# Fitting a nanobody to a bacterial HAD family hydrolase

How does a binder grip a surface rich in alanine, valine and leucine? These side chains offer no hydrogen bonds, so a partner must match their shape or reach the backbone beside them. Here the surface belongs to a HAD family hydrolase from Hymenobacter, and the binder is a nanobody.

Target sequence: MTGSFGSRWPVAGALALLRRLKPDYIIGVVTNNRTAEQEEKLAFLGMSGLVDALITSESVGVLKPDPAIYQVALEQLRAAPAETVMVGDNWLADVVGALAVGIRPVWLNRHGAARPLAQVPELGSLEPLDQVCGVITGRQG

Starting nanobody: EVQLVESGGGVVQPGGSLRLSCVASRITVSSTYMAWYRQTPGNQRDWLATIALDGTLFYADSVKGRFTVSRDNAKNTVYLQMNSLRPEDTALYYCRDLLDDYWGQGTLVTVSS

Predicted complex (target, then binder):
Amino acid sequence: MTGSFGSRWPVAGALALLRRLKPDYIIGVVTNNRTAEQEEKLAFLGMSGLVDALITSESVGVLKPDPAIYQVALEQLRAAPAETVMVGDNWLADVVGALAVGIRPVWLNRHGAARPLAQVPELGSLEPLDQVCGVITGRQG
Amino acid sequence: EVQLVESGGGVVQPGGSLRLSCVASRITVSSTYMAWYRQTPGNQRDWLATIALDGTLFYADSVKGRFTVSRDNAKNTVYLQMNSLRPEDTALYYCRDLLDDYWGQGTLVTVSS
């Protein structure tokens, strides 16, 4: 499974989530940020060893939701779209972009915005960990 | 609860055409993102095409220009029209309700001379 987080700041619970997912998942970060800036953020947060690939718009030459950035990410991670989940906080770039290329989305709605499509799985935060993992993995409750 | 049933697979010669159907129940195909995938032995399922709620179409580069997705809301059905078929298109073909994460059982397409 592949996930992406918004570029802004560390979200509480992100480190614990990545540690929980890592044994069973391949983890990629797909961001519309510069590579060096994102690498520094991951290192500062202690996440560099948990991320299997960092795919930036700078390195690919296109931004989310351009399909090419997702294809590069899948190729680098050797992941099939059918086996991939995209977690992100930007509706157009993360949710709609993932849907367009056959990737299941999970919307991280930290600010309580109205959900444009009710069937898209939604998280208010990355805590509590068990609940979050259930949504990301598609585990039936 | 949701059921997706693919049909229309079969044996076809290279250069031929087939139309696959995906009939949905317990969901409305125009209320979700519907997508087509295929799987060859020993491999994971590859994405081919998506039709969005508003009818916008997206295609993988490998099939662009040869495959066309369409939707018939009255029949609650999504189609995959496959033209100029090649031996490498031989696979099990699946449709998926991407928002609700339901899969069909697959229909087999064999392209051989």

All structures and binding effects here are computed predictions, not measurements. Numbering runs sequentially along each chain, not by an antibody scheme. Each variant is made from and compared with the template, the best design so far. Mutations are always in the nanobody.

## 1. Position 33

Tyr33, in the binding loop CDR1, packs against target Leu99. What does isoleucine in place of Tyr33 do?

Prediction: The variant binds far worse in silico and has no reliable pose. A shorter, branched side chain probably cannot cover the leucine as a ring does.

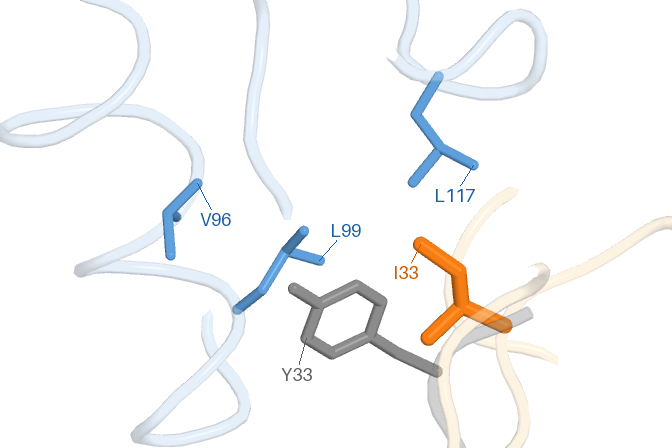
Isoleucine in place of Tyr33 near target Val96, Leu99 and Leu117, with the old side chain gray, the new one orange and the target blue. Throughout, dashed lines are the polar contacts of just the one model drawn; some don't hold up in repeat predictions, and the text doesn't count them.

## 2. Position 53

Leu53, in CDR2, only grazes target Leu117. How does serine in place of Leu53 fare?

Prediction: It is inferior by the score, and its placement is uncertain. Even a light hydrophobic contact may be worth keeping.

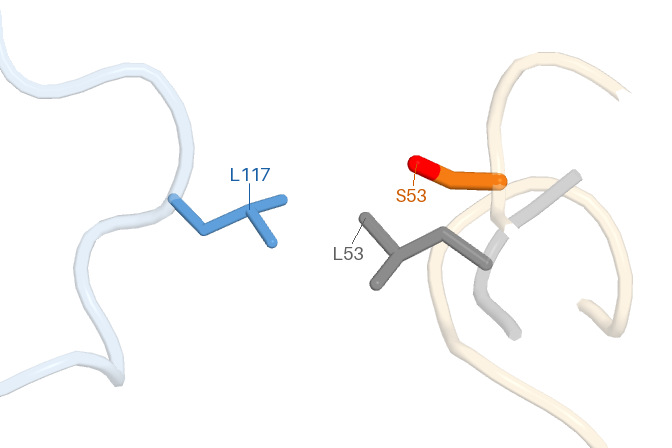
Serine in place of Leu53 near target Leu117.

## 3. Position 58

Phe58, in CDR2, rests on target Ala100. What follows from isoleucine in place of Phe58?

Prediction: The variant underperforms badly in silico, with no dependable pose. Alanine offers only a methyl group, so the binder may need to supply a broad face.

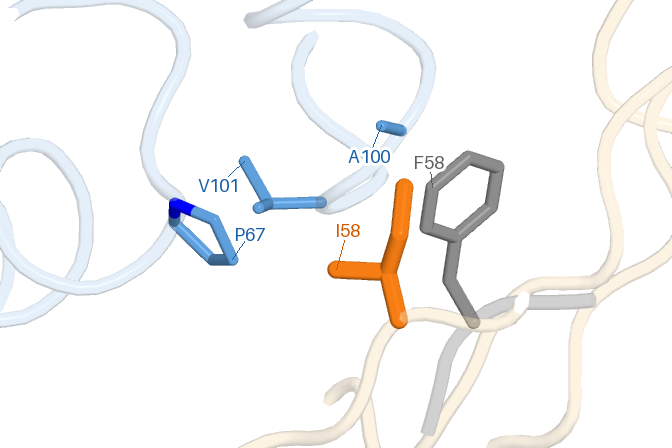
Isoleucine in place of Phe58 near target Pro67, Ala100 and Val101.

## 4. Position 58

At the same contact with target Ala100, what about tryptophan in place of Phe58?

Prediction: This variant is predicted to bind better and becomes the template. Trp58 still covers Ala100, binder Trp47 now packs there too, and binder Thr50 gains a hydrogen bond to the target's Leu99 backbone. The larger ring seems to seat its neighbors more snugly.

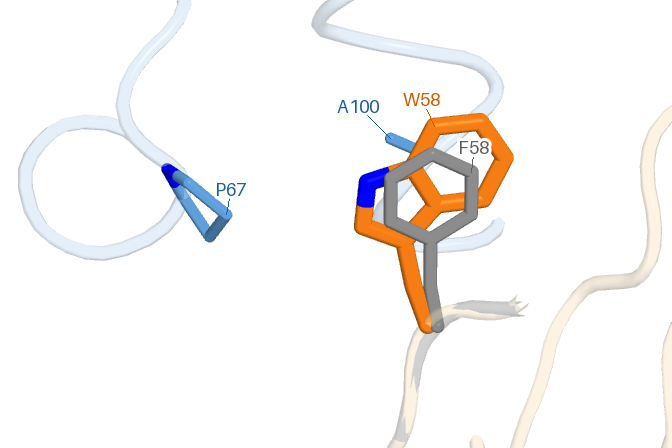
Tryptophan in place of Phe58 near target Pro67 and Ala100.

## 5. Positions 33 and 53

Tyr33 packs on target Leu99, and Leu53 on target Leu117. What happens with glycine in place of Tyr33 and isoleucine in place of Leu53?

Prediction: The pair is far inferior by the score and finds no settled pose. Losing the ring is the likelier cause, though neither mutation is isolated.

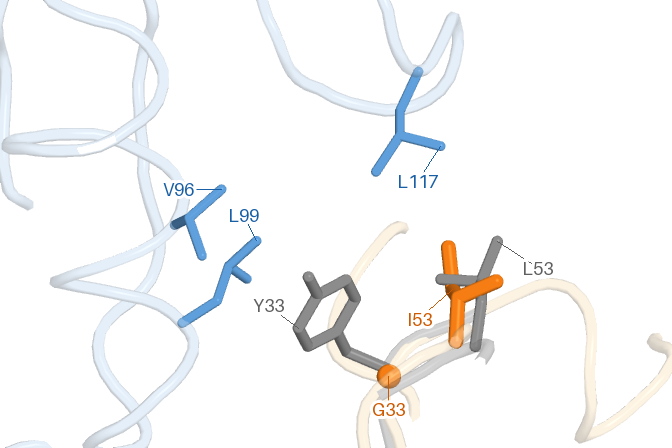
Glycine in place of Tyr33 and isoleucine in place of Leu53, overlaid on the template's pose near target Val96, Leu99 and Leu117.

## 6. Position 50

Thr50, in CDR2, hydrogen-bonds to the target's Leu99 backbone. How does asparagine in place of Thr50 compare?

Prediction: It is predicted to bind much worse, and no clear pose emerges. Asparagine can donate hydrogen bonds too, but its longer reach may not suit this spot.

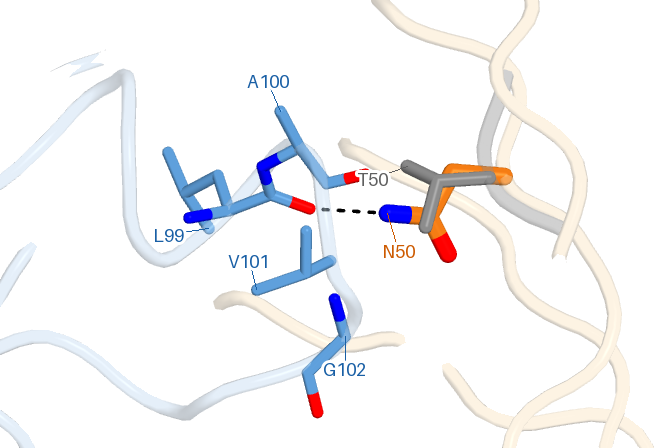
Asparagine in place of Thr50 beside target Leu99 through Gly102.

## 7. Positions 96 and 98

In CDR3, Arg96 lies near the like-charged target Arg104, while Leu98 packs on target Leu99 and Gly102. What comes of phenylalanine in place of both Arg96 and Leu98?

Prediction: The variant underperforms heavily in silico and cannot be placed reliably. Two rigid rings may crowd the interface, outweighing any relief from charge repulsion, but either could be responsible.

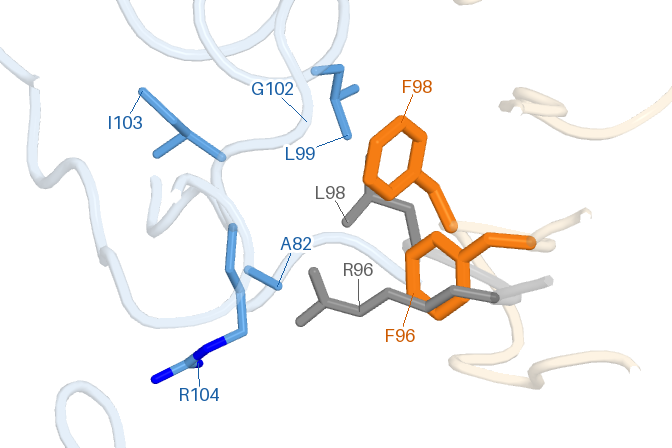
Phenylalanine in place of Arg96 and Leu98 near target Ala82, Leu99, Gly102 and Arg104.

## 8. Position 31

Ser31, in CDR1, makes marginal contact with target Gln119. What is the effect of alanine in place of Ser31?

Prediction: The variant is predicted to bind worse. Ala31 hydrogen-bonds to Gln119 through its backbone, so the contacts do not explain the decline.

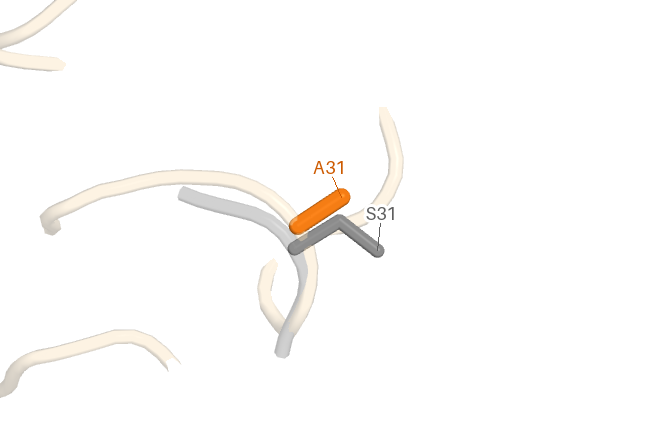
Alanine in place of Ser31, with no target residue close enough to be drawn.

## 9. Position 50

Thr50 bonds to the backbone of target Leu99. How does leucine in place of Thr50 perform?

Prediction: By the score it is far inferior, and its pose is unresolved. Leucine lacks the hydroxyl and, like asparagine, may be too large.

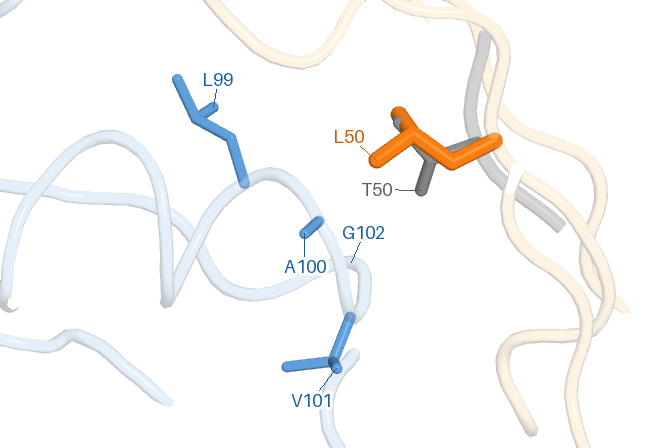
Leucine in place of Thr50, overlaid on the template's pose beside target Leu99 through Gly102.

## 10. Positions 98 and 100

In CDR3, Leu98 packs on target Leu99 and Gly102, and Asp100 hydrogen-bonds to target Gln119. What results from asparagine in place of both Leu98 and Asp100?

Prediction: The pair outperforms the template in silico and is carried forward. Asn98 stays against Gly102 and bonds to the target's Leu99 backbone, while Asn100 only brushes Gln119.

The framework shifts too. Binder Trp47 gains packing on target Pro67 and Gln71 and a hydrogen bond to the target's Ala100 backbone. Binder Tyr37 loses its packing on target Ala82 and its bond to the Gly102 backbone, and binder Arg45 loses a salt bridge with target Glu83. The new backbone bonds plausibly repay these losses, though neither mutation can be credited alone.

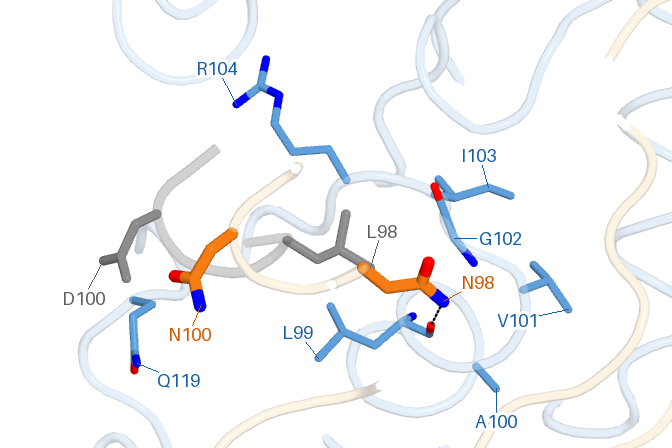
Asparagine in place of Leu98 and Asp100 near target Leu99, Gly102, Arg104 and Gln119.

## 11. Position 99

The binder's own Leu99, in CDR3, packs against target Leu99 and Gln119. What does glutamine in place of Leu99 do?

Prediction: It is predicted to bind far worse, without a trustworthy pose. A polar amide is probably a poor partner for the target's leucine.

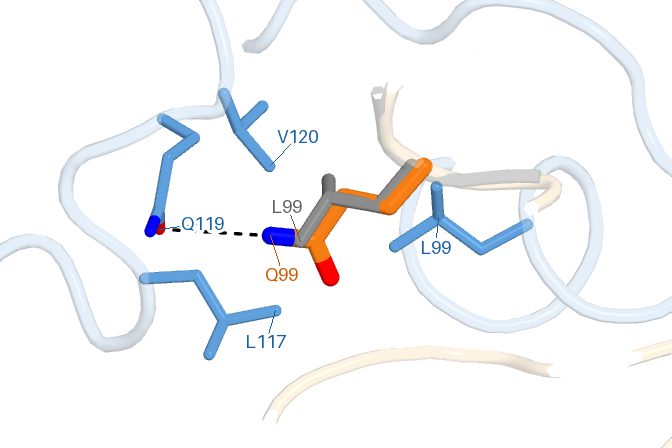
Glutamine in place of binder Leu99 near target Leu99, Leu117, Gln119 and Val120.

## 12. Positions 53 and 99

Leu53 touches target Leu117, and binder Leu99 touches target Leu99 and Gln119. What about isoleucine in place of Leu53 with tyrosine in place of Leu99?

Prediction: This variant underperforms in silico. Ile53 keeps its contact, and Tyr99 keeps both of leucine's while reaching target Leu117 and bonding to the Gln119 backbone. Binder Trp58 also gains target Pro65, and Asn98 bonds to the target's Ala100 backbone. The added contacts leave the result unexplained.

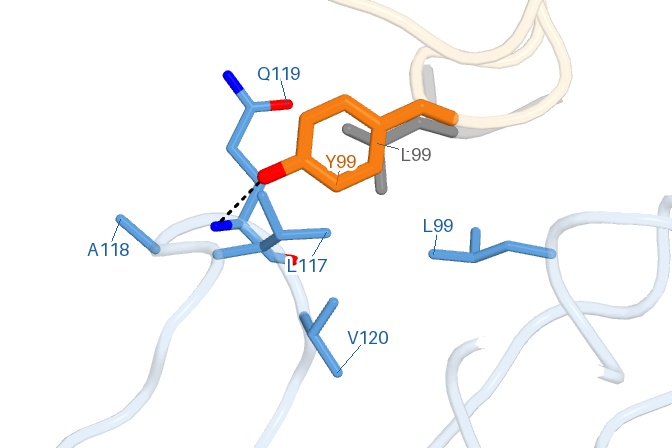
Tyrosine in place of binder Leu99 near target Leu99, Leu117 and Gln119.

## 13. Positions 33 and 50

Tyr33 packs on target Leu99, while Thr50 now packs on target Ala100 and bonds to its backbone. How does glutamate in place of Tyr33 fare with leucine in place of Thr50?

Prediction: The combination is far inferior by the score, with no stable placement. Leu50 was already costly alone, and a charge beside the target's leucine may add to the damage.

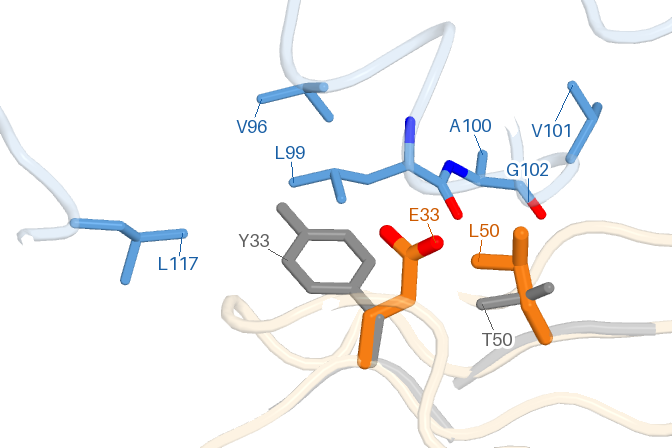
Glutamate in place of Tyr33 and leucine in place of Thr50, overlaid on the template's pose near target Val96, Leu99 and Ala100.

## 14. Positions 33 and 50

At those same contacts with target Leu99 and Ala100, what follows from threonine in place of Tyr33 and lysine in place of Thr50?

Prediction: Binding is predicted to be much worse, and the pose is uncertain. Losing the ring, burying a long charged side chain, or both could account for it.

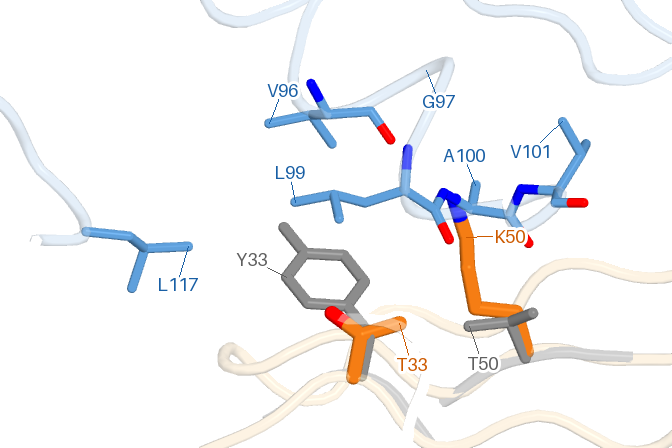
Threonine in place of Tyr33 and lysine in place of Thr50, overlaid on the template's pose near target Val96, Leu99 and Ala100.

## 15. Positions 33 and 57

Tyr33 lies against target Leu99, while Leu57, in CDR2, has no steady target contact. What happens with phenylalanine in place of Tyr33 and threonine in place of Leu57?

Prediction: The variant is superior by the score and becomes the template. Phe33 packs on target Val96 as well as Leu99, while Thr57 also lacks a steady contact. A ring without the hydroxyl may suit this nonpolar patch, although Thr57 could contribute indirectly.

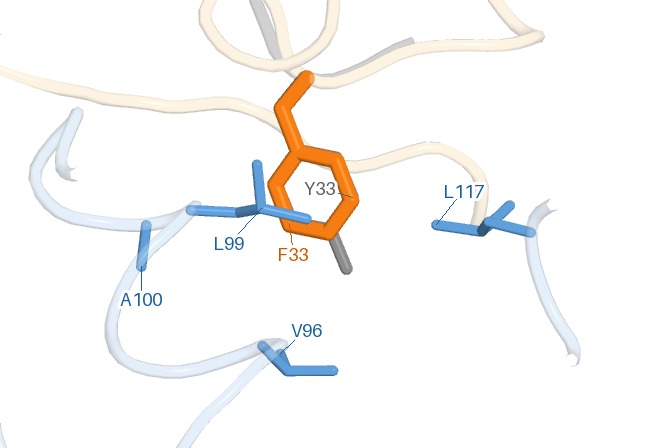
Phenylalanine in place of Tyr33 near target Val96, Leu99, Ala100 and Leu117.

## 16. Positions 58 and 96

Trp58 now spans target Pro67, Val96 and Ala100, while Arg96 packs on target Ala82 and bonds to the Gly102 backbone. What comes of valine in place of Trp58 and leucine in place of Arg96?

Prediction: The pair underperforms by a wide margin in silico and has no convincing pose. Valine probably covers too little, and leucine's side chain cannot hydrogen-bond, but their effects are not separated.

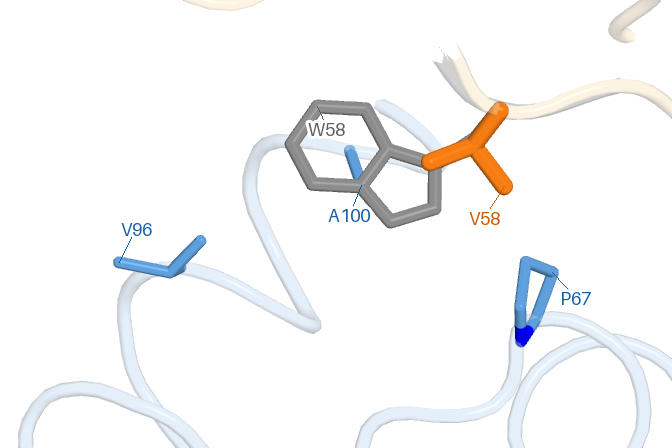
Valine in place of Trp58, overlaid on the template's pose near target Pro67, Val96 and Ala100.

## What this target wants

The best design is variant 15, which carries Phe33, Thr57, Trp58, Asn98 and Asn100. It is predicted to bind far better than the starting nanobody, with a confidently modeled interface.

Final nanobody: EVQLVESGGGVVQPGGSLRLSCVASRITVSSTFMAWYRQTPGNQRDWLATIALDGTTWYADSVKGRFTVSRDNAKNTVYLQMNSLRPEDTALYYCRDNLNDYWGQGTLVTVSS

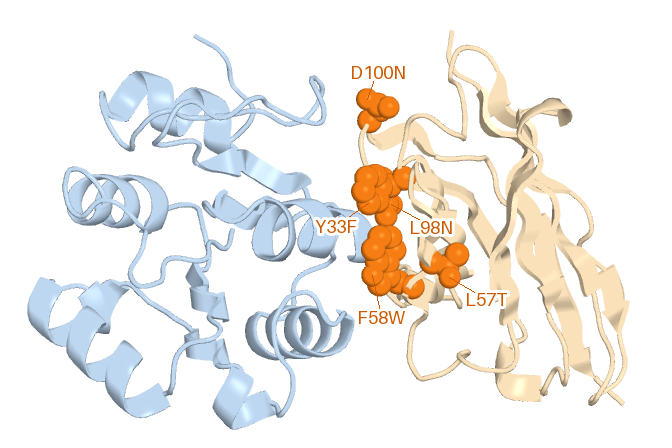
The final complex, with the target pale blue, the nanobody pale orange and the side chains that differ from the start as orange spheres.

The predictions favor aromatic rings over the target's nonpolar helical surface: Phe33 on Val96 and Leu99, Trp58 on Pro67, Val96 and Ala100, and framework Trp47 on Pro67, Gln71, Ala100 and Val101. At the neighboring loops, they favor keeping binder Leu53 against target Leu117 and binder Leu99 against target Leu99 and Gln119.

Hydrogen bonds to the target's backbone complete the modeled grip, with Thr50 and Trp47 bonding to Ala100, Asn98 to Leu99, and Arg96 to Gly102. The evidence for Asn98 and Arg96 comes only from paired mutations.

The predictions argue against nonaromatic residues at binder positions 33 and 58, anything larger than threonine at 50, and polar replacements for the leucines at 53 and 99. They favor closely fitting rings and well-placed hydrogen-bond donors over simply adding contacts.